# Side-chain replacements in a nanobody designed against a DUF465 protein

Target, a DUF465 domain-containing protein from Hyphomicrobiales: MSLSSHDLVEEFPGQAEQIRDLAAADLHFSNAVAAYTEVNREVLRIESEMEPASDEYLETLKKKRLRHLDEIHEKLLRQRHTGT

Starting nanobody (VHH): QVQLQESGGGLVQAGGSLRLSCAASGRTDSITFMGWFRQAPGKEREFVATIIVSLGWAYYTDSVKGRFTISRDNAKNTVYLQMNSLKPDDTAVYYCAAIKRLYGLSNTPEAYNYWGQGTQVTVSS

Computed backbone of the complex, before any changes:
Amino acid sequence: MSLSSHDLVEEFPGQAEQIRDLAAADLHFSNAVAAYTEVNREVLRIESEMEPASDEYLETLKKKRLRHLDEIHEKLLRQRHTGT
Amino acid sequence: QVQLQESGGGLVQAGGSLRLSCAASGRTDSITFMGWFRQAPGKEREFVATIIVSLGWAYYTDSVKGRFTISRDNAKNTVYLQMNSLKPDDTAVYYCAAIKRLYGLSNTPEAYNYWGQGTQVTVSS
Repeated sequence: MSLSSHDLVEEFPGQAEQIRDLAAADLHFSNAVAAYTEVNREVLRIESEMEPASDEYLETLKKKRLRHLDEIHEKLLRQRHTGT
Repeated sequence: QVQLQESGGGLVQAGGSLRLSCAASGRTDSITFMGWFRQAPGKEREFVATIIVSLGWAYYTDSVKGRFTISRDNAKNTVYLQMNSLKPDDTAVYYCAAIKRLYGLSNTPEAYNYWGQGTQVTVSS
């Protein structure tokens, strides 16, 4: 697909290992990553017309995706701020 | 709409290794986690390991870290549990489980929608 995939790793360039390491250490973070990935895959299926959905439902999913992305971003910032 | 079949259980001496497999069939395209739980006689079913299927990223209970490795082969819709340095306390029925939509934490049995029938692992001293 030539459109943005919203792949989590692409949303945080150069931080793939940091995200993976945090997910391995923090179950709540692992669940947030999975929740983002699940919602994003559903959005992509709807936008590629593999599954039917209303515009309102799709918009709801995109808001949910953004909420999960913000949660991941905040946890990554907190990790850097508190350091190791 | 998802079936899980475990294999690879058996009897092994302490310090030995065993690899469990869990093949998923049916409507597998929306599975988000696959994981392993175990239940020893007289105990509650306990979390062992889980993997985010799309990413291959794993999370483990503390007692198996460094000894067990969960991995995936998405081409075969199969997840593995490599168990090394086995101890008698690892003796249990091991269950494969899967989540489509995550409600709650992925280390709780209540979060898992689909379950296999279990495979016995027995570690003798």

The modelled site was largely helical and ran from target Ile19 to Glu42. The nanobody's CDR2 lay against a mostly nonpolar surface that included Ile19, Ala24, Leu27, Val33 and Ala34. CDR1 reached target Ala34, Glu38 and Arg41, while CDR3 met Leu27, His28, Asn31 and Glu42.

All structures and effects on binding described here were computed, not measured. Residues are numbered sequentially along each chain, without an antibody numbering scheme. Each variant carried a single nanobody replacement and was compared with the best design so far, initially the starting sequence.

## Contacts with target Asn31 and Ala34

Leu102→Ala shortened a CDR3 side chain that packed against target Asn31. The variant ranked lower. The nanobody adopted a different pose, in which Ala102 only grazed target Leu27, suggesting that the leucine's bulk helped to seat the loop.

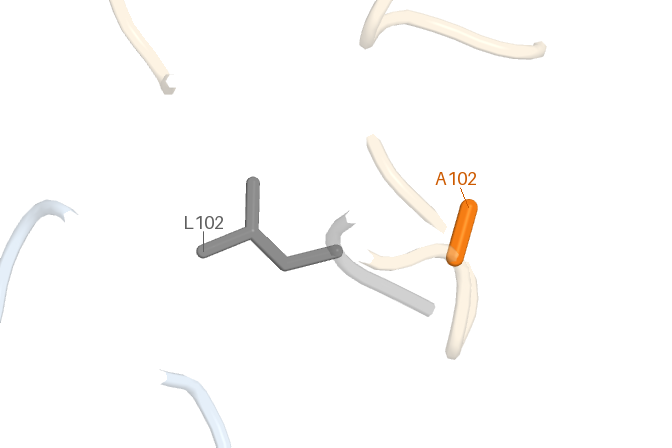
Leu102→Ala, with the earlier nanobody superposed on the new pose and no target residue near enough to draw; in close-ups, the old side chain is gray, the new one orange and target residues blue. Here and below, any dashes link polar atoms that lie close in one sampled model; a bond that most other predictions lack is treated as absent in the text.

In CDR1, Phe33→Thr replaced a ring that rested on target Ala34. The calculation strongly disfavored this variant and gave it no reliable binding mode. An alanine offers only a methyl group to pack against, and the short, partly polar threonine probably could not cover it well.

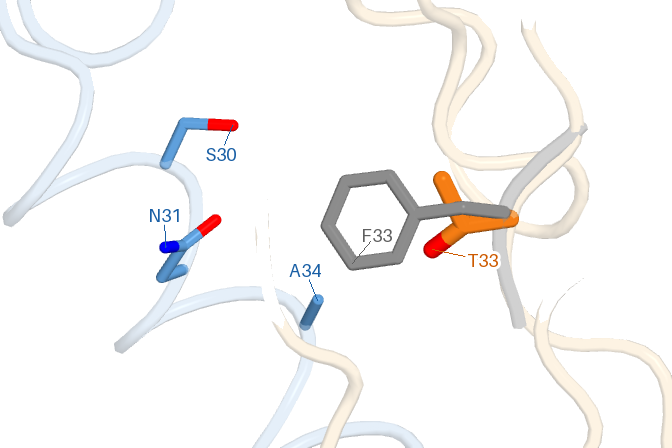
Phe33→Thr superposed on the earlier pose, with target Ser30, Asn31 and Ala34.

## CDR2 and the nonpolar surface

Tyr59→His exchanged the CDR2 ring lying on target Ala24 and Leu27 for a smaller, more polar one. It ranked far lower, and the nanobody could not be placed with confidence. Aromatic character alone seemed insufficient on this nonpolar patch.

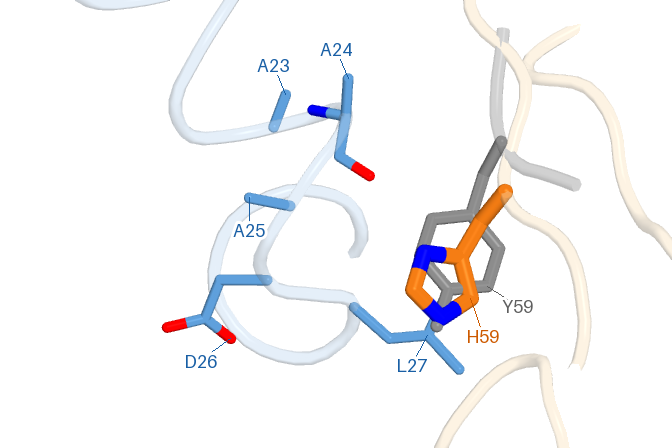
Tyr59→His beside target Ala23, Ala24, Ala25, Asp26 and Leu27.

Ile52→Phe enlarged the CDR2 residue that packed against target Val33 and Ala34. This variant underperformed badly in silico, leaving the pose uncertain. Since both side chains are hydrophobic, the likely difficulty was fitting a broad, rigid ring into space suited to isoleucine.

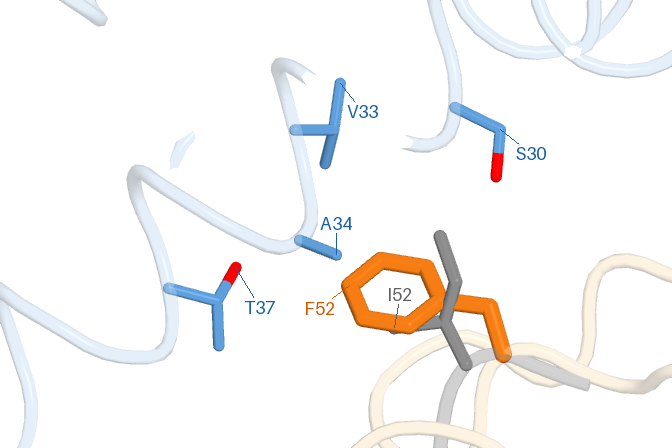
Ile52→Phe near target Ser30, Val33, Ala34 and Thr37.

Tyr59→Leu put an aliphatic side chain in place of the ring on target Ala24 and Leu27. The result ranked lower. Leu59 retained both contacts, and nanobody Trp57 gained one with target Val9. The leucine evidently reached the same partners, but may have covered them less fully than the flat tyrosine.

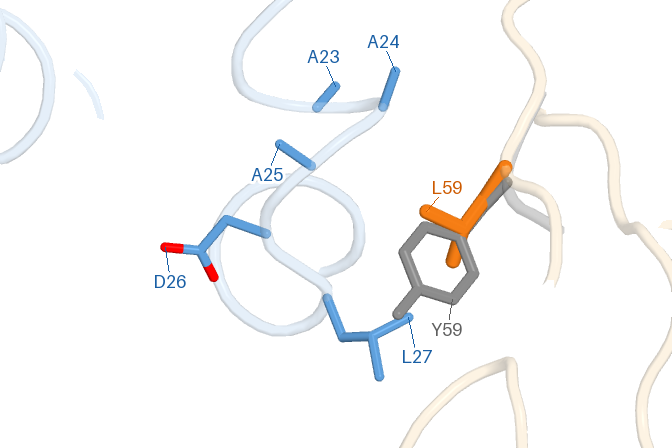
Tyr59→Leu alongside the target stretch from Ala23 to Leu27.

## CDR3 around target Leu27

Leu105→Val trimmed a CDR3 side chain that lay against target Leu27 and His28. It was heavily disfavored, and no dependable pose emerged. Valine is shorter and branches closer to the backbone, so it may have lacked the reach to pack there.

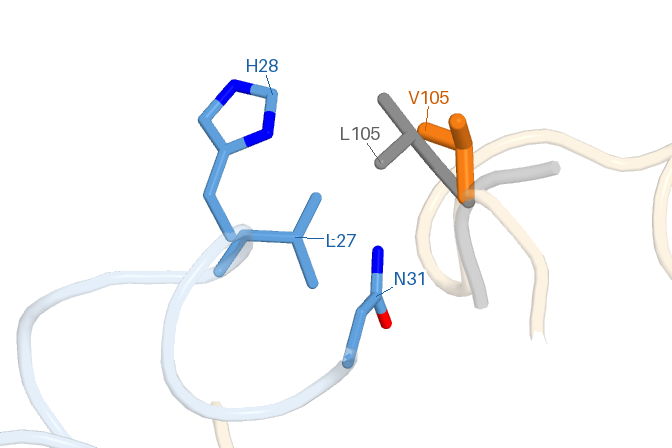
Leu105→Val with target Leu27, His28 and Asn31.

Asn107, also in CDR3, packed against target Leu27, and Asn107→Asp gave it a negative charge with little change in shape. The variant ranked far lower and had no well-defined binding mode. A carboxylate is costly to strip of water beside a leucine, and nearby target Asp26 may have added repulsion.

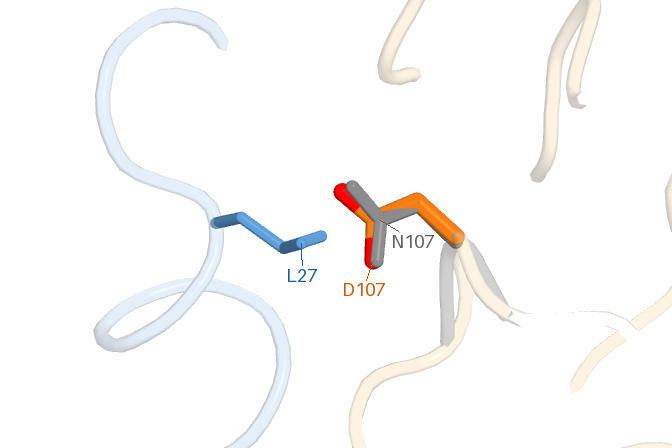
Asn107→Asp superposed on the earlier pose, next to target Leu27.

## CDR2 near target Val33 and Thr37

Ser54→Gly removed a CDR2 side chain that made only glancing contact with target Thr37 and Arg41. The variant underperformed in silico, and its placement was unreliable. Such faint contacts hardly explained the result, although glycine may have made the loop too flexible.

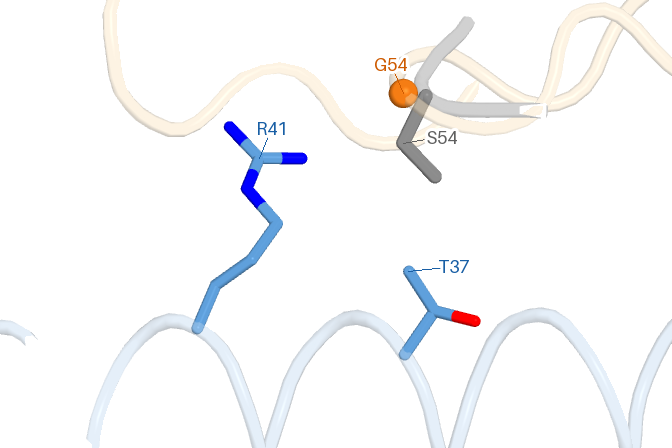
Ser54→Gly near target Thr37 and Arg41.

Ile52→Asn introduced an amide where isoleucine had packed on target Val33 and Ala34. It ranked far lower, without a trustworthy pose. Those target side chains offer no hydrogen-bond partners. Taken with the phenylalanine variant, this suggested that the position needed both a nonpolar surface and a compact shape.

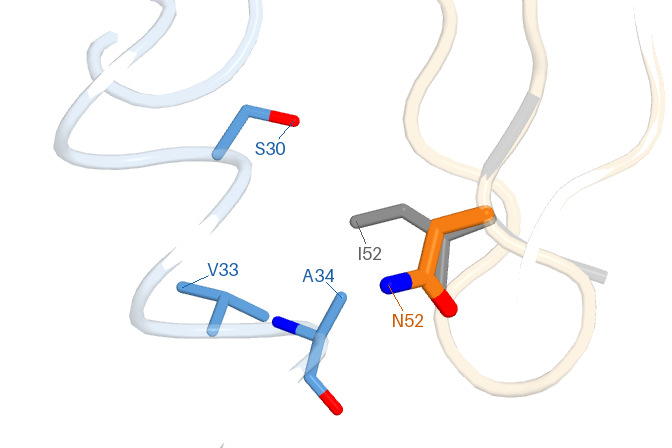
Ile52→Asn superposed on the earlier pose, with target Ser30, Val33 and Ala34.

## The CDR3 periphery

Thr108→Glu placed a charge at a CDR3 position that had no persistent contact with the target. The variant ranked higher and became the best design so far. Glu108 made no persistent contact either, but nanobody Ser106 gained a backbone hydrogen bond to target Asn31. The effect was presumably indirect, perhaps through the conformation of the loop.

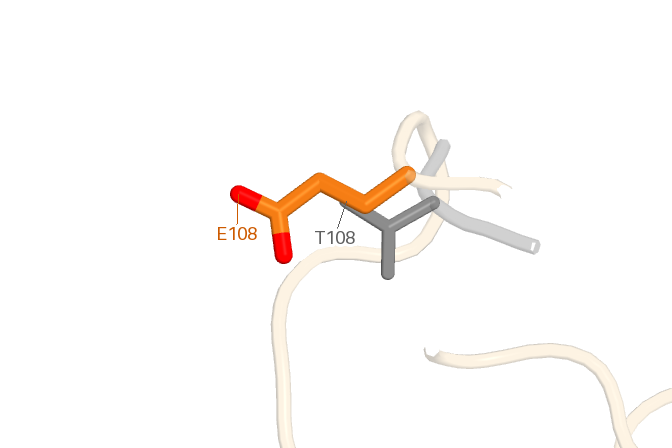
Thr108→Glu, with no target residue close enough to be drawn.

## CDR2 along target Ile19 to Leu27

In the design carrying Glu108, Tyr59→Asn replaced the ring that now packed on target Ala24, Asp26 and Leu27. The calculation disfavored it. Asn59 still touched Leu27 and formed hydrogen bonds to target Ser30 and the backbone of Ala23 and Ala24. In CDR3, Leu102 gained contact with target Ala35, while Leu105 left target Leu27 and picked up Asn31. The new hydrogen bonds apparently did not make up for the altered packing. Histidine, leucine and asparagine all lacked tyrosine's broad face, which may explain why none matched it.

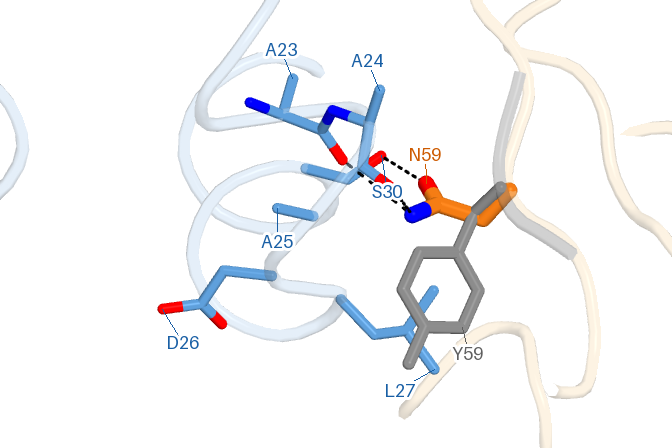
Tyr59→Asn with target Ala23 to Leu27 and target Ser30.

Trp57→Phe reduced the CDR2 ring system that lay across target Ile19, Arg20, Ala23 and Val33. This variant outperformed the best design so far in silico and was carried forward together with Glu108. Phe57 kept the contacts with Ile19, Arg20 and Ala23 but no longer reached Val33. The salt bridge from nanobody Arg101 to target Glu42, seen in the starting model, was regained. The smaller ring may have let the whole nanobody settle more favorably.

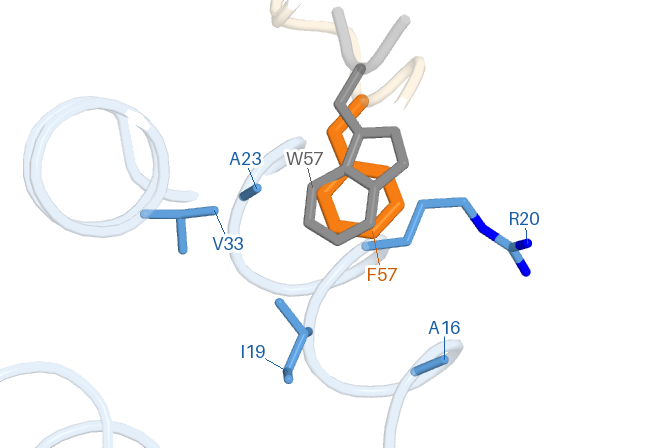
Trp57→Phe among target Ala16, Ile19, Arg20, Ala23 and Val33.

## CDR3 along target Leu27 to Ala35

Asn107→Phe, made in the Trp57→Phe/Thr108→Glu design, put a large hydrophobic ring in place of the amide touching target Leu27. It ranked far lower, and the complex could not be modelled confidently. Although a leucine is a plausible partner for phenylalanine, there may have been too little room. With aspartate also disfavored, the position appeared to suit a small, neutral side chain.

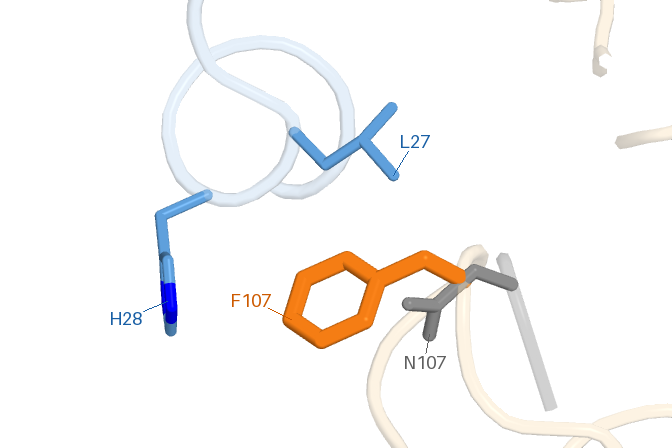
Asn107→Phe next to target Leu27 and His28.

Leu102→Tyr enlarged the CDR3 residue resting on target Asn31. The calculation disfavored this by a wide margin. Tyr102 packed on target Asn31 and Ala35, and nanobody Phe33 also reached Asn31. However, the Arg101 salt bridge to target Glu42 and the Ser106 backbone hydrogen bond to target Asn31 were both lost. The ring probably displaced CDR3, and leucine seemed a better size than either alanine or tyrosine.

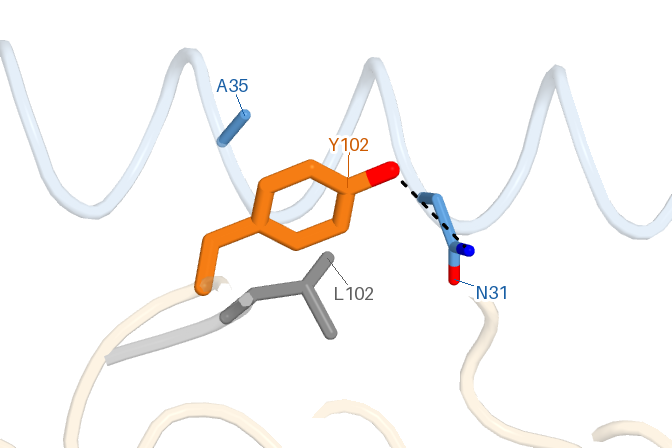
Leu102→Tyr with target Asn31 and Ala35.

## The surface from target Ala34 to Arg41

Phe33→Leu substituted an aliphatic side chain for the CDR1 ring on target Ala34. It ranked higher and was retained alongside Phe57 and Glu108. Leu33 preserved the Ala34 contact. Nanobody Thr32 and the backbone of nanobody Ser30 gained hydrogen bonds to target Arg41, and nanobody Leu55 came to pack on target Thr37, while Phe57 lost contact with target Ala23. Leucine, longer and more nonpolar than threonine but less bulky than phenylalanine, may have covered Ala34 while letting CDR1 approach more closely.

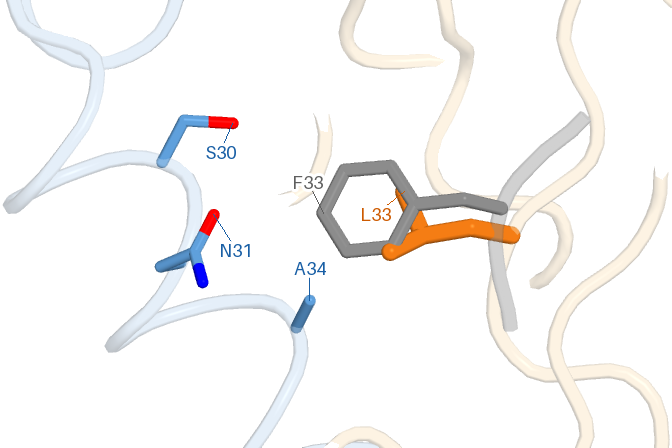
Phe33→Leu near target Ser30, Asn31 and Ala34.

Lys100→Val removed a positive charge from a CDR3 position that only brushed target Glu38 and Arg41. The ranking was essentially unchanged, and Lys100 was kept. Val100 made the same marginal contacts, suggesting that the lysine's charge contributed little despite the neighboring glutamate.

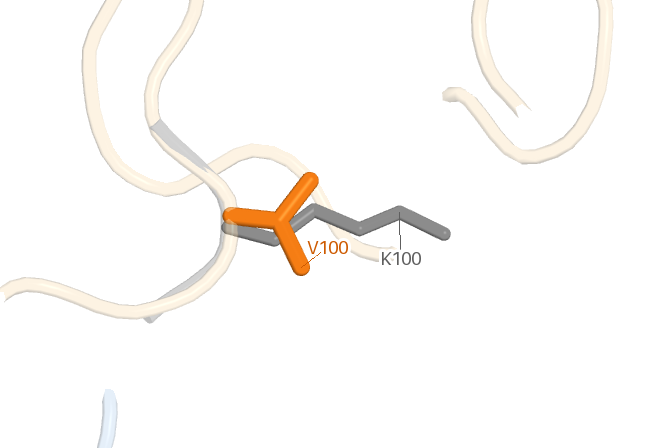
Lys100→Val, with no target residue within drawing range.

## The resulting interface

The best design overall was Phe33→Leu/Trp57→Phe/Thr108→Glu, which ranked far higher than the starting nanobody and had a confidently predicted interface.

Its sequence was: QVQLQESGGGLVQAGGSLRLSCAASGRTDSITLMGWFRQAPGKEREFVATIIVSLGFAYYTDSVKGRFTISRDNAKNTVYLQMNSLKPDDTAVYYCAAIKRLYGLSNEPEAYNYWGQGTQVTVSS

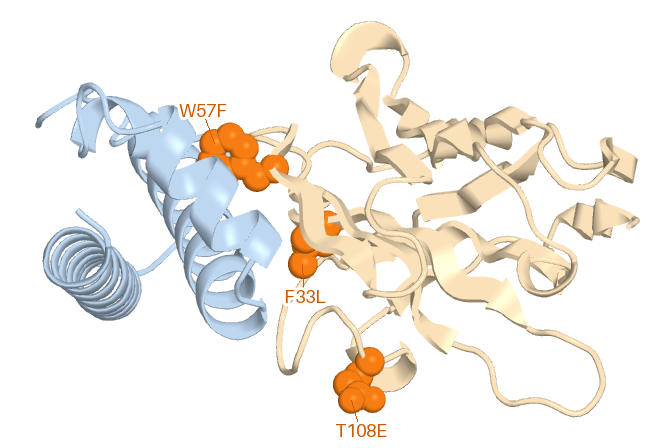
The whole final complex, with the target in pale blue, the nanobody in pale orange and the side chains that differ from the start as orange spheres.

The predictions favored nonpolar side chains of well-matched size along the target's helical surface. Nanobody Leu33 and Ile52 supplied medium-sized aliphatic groups over target Ala34 and, for Ile52, Val33. In CDR2, phenylalanine was preferred to tryptophan at position 57, against target Ile19 and Arg20, while position 59 favored the full tyrosine ring over target Ala24, Asp26 and Leu27. In CDR3, the preferred residues were Leu102 on target Asn31 and Ala35, Leu105 on Leu27 and His28, and a small, neutral Asn107 beside Leu27.

Polar contacts completed the modelled interface. Nanobody Gly104 and Ser106 hydrogen-bonded to target Asn31, and the Leu102 backbone to target Glu38. Nanobody Thr32 bonded to target Glu38 and Arg41, the nanobody Ser30 backbone to Arg41, and Arg101 formed a salt bridge with target Glu42. These contacts were not tested by replacing their polar side chains. Glutamate was favored at position 108 without steady contact of its own, and position 100 accepted lysine or valine about equally.

The calculation argued against larger rings at nanobody positions 52, 102 and 107, small or polar substitutes at 33, 52 and 59, shortened leucines at 102 and 105, a negative charge at 107 and glycine at 54. Across the series, predicted binding appeared to depend more on the fit of each side chain, and on preserving its neighbors' interactions, than on adding contacts at the replaced position.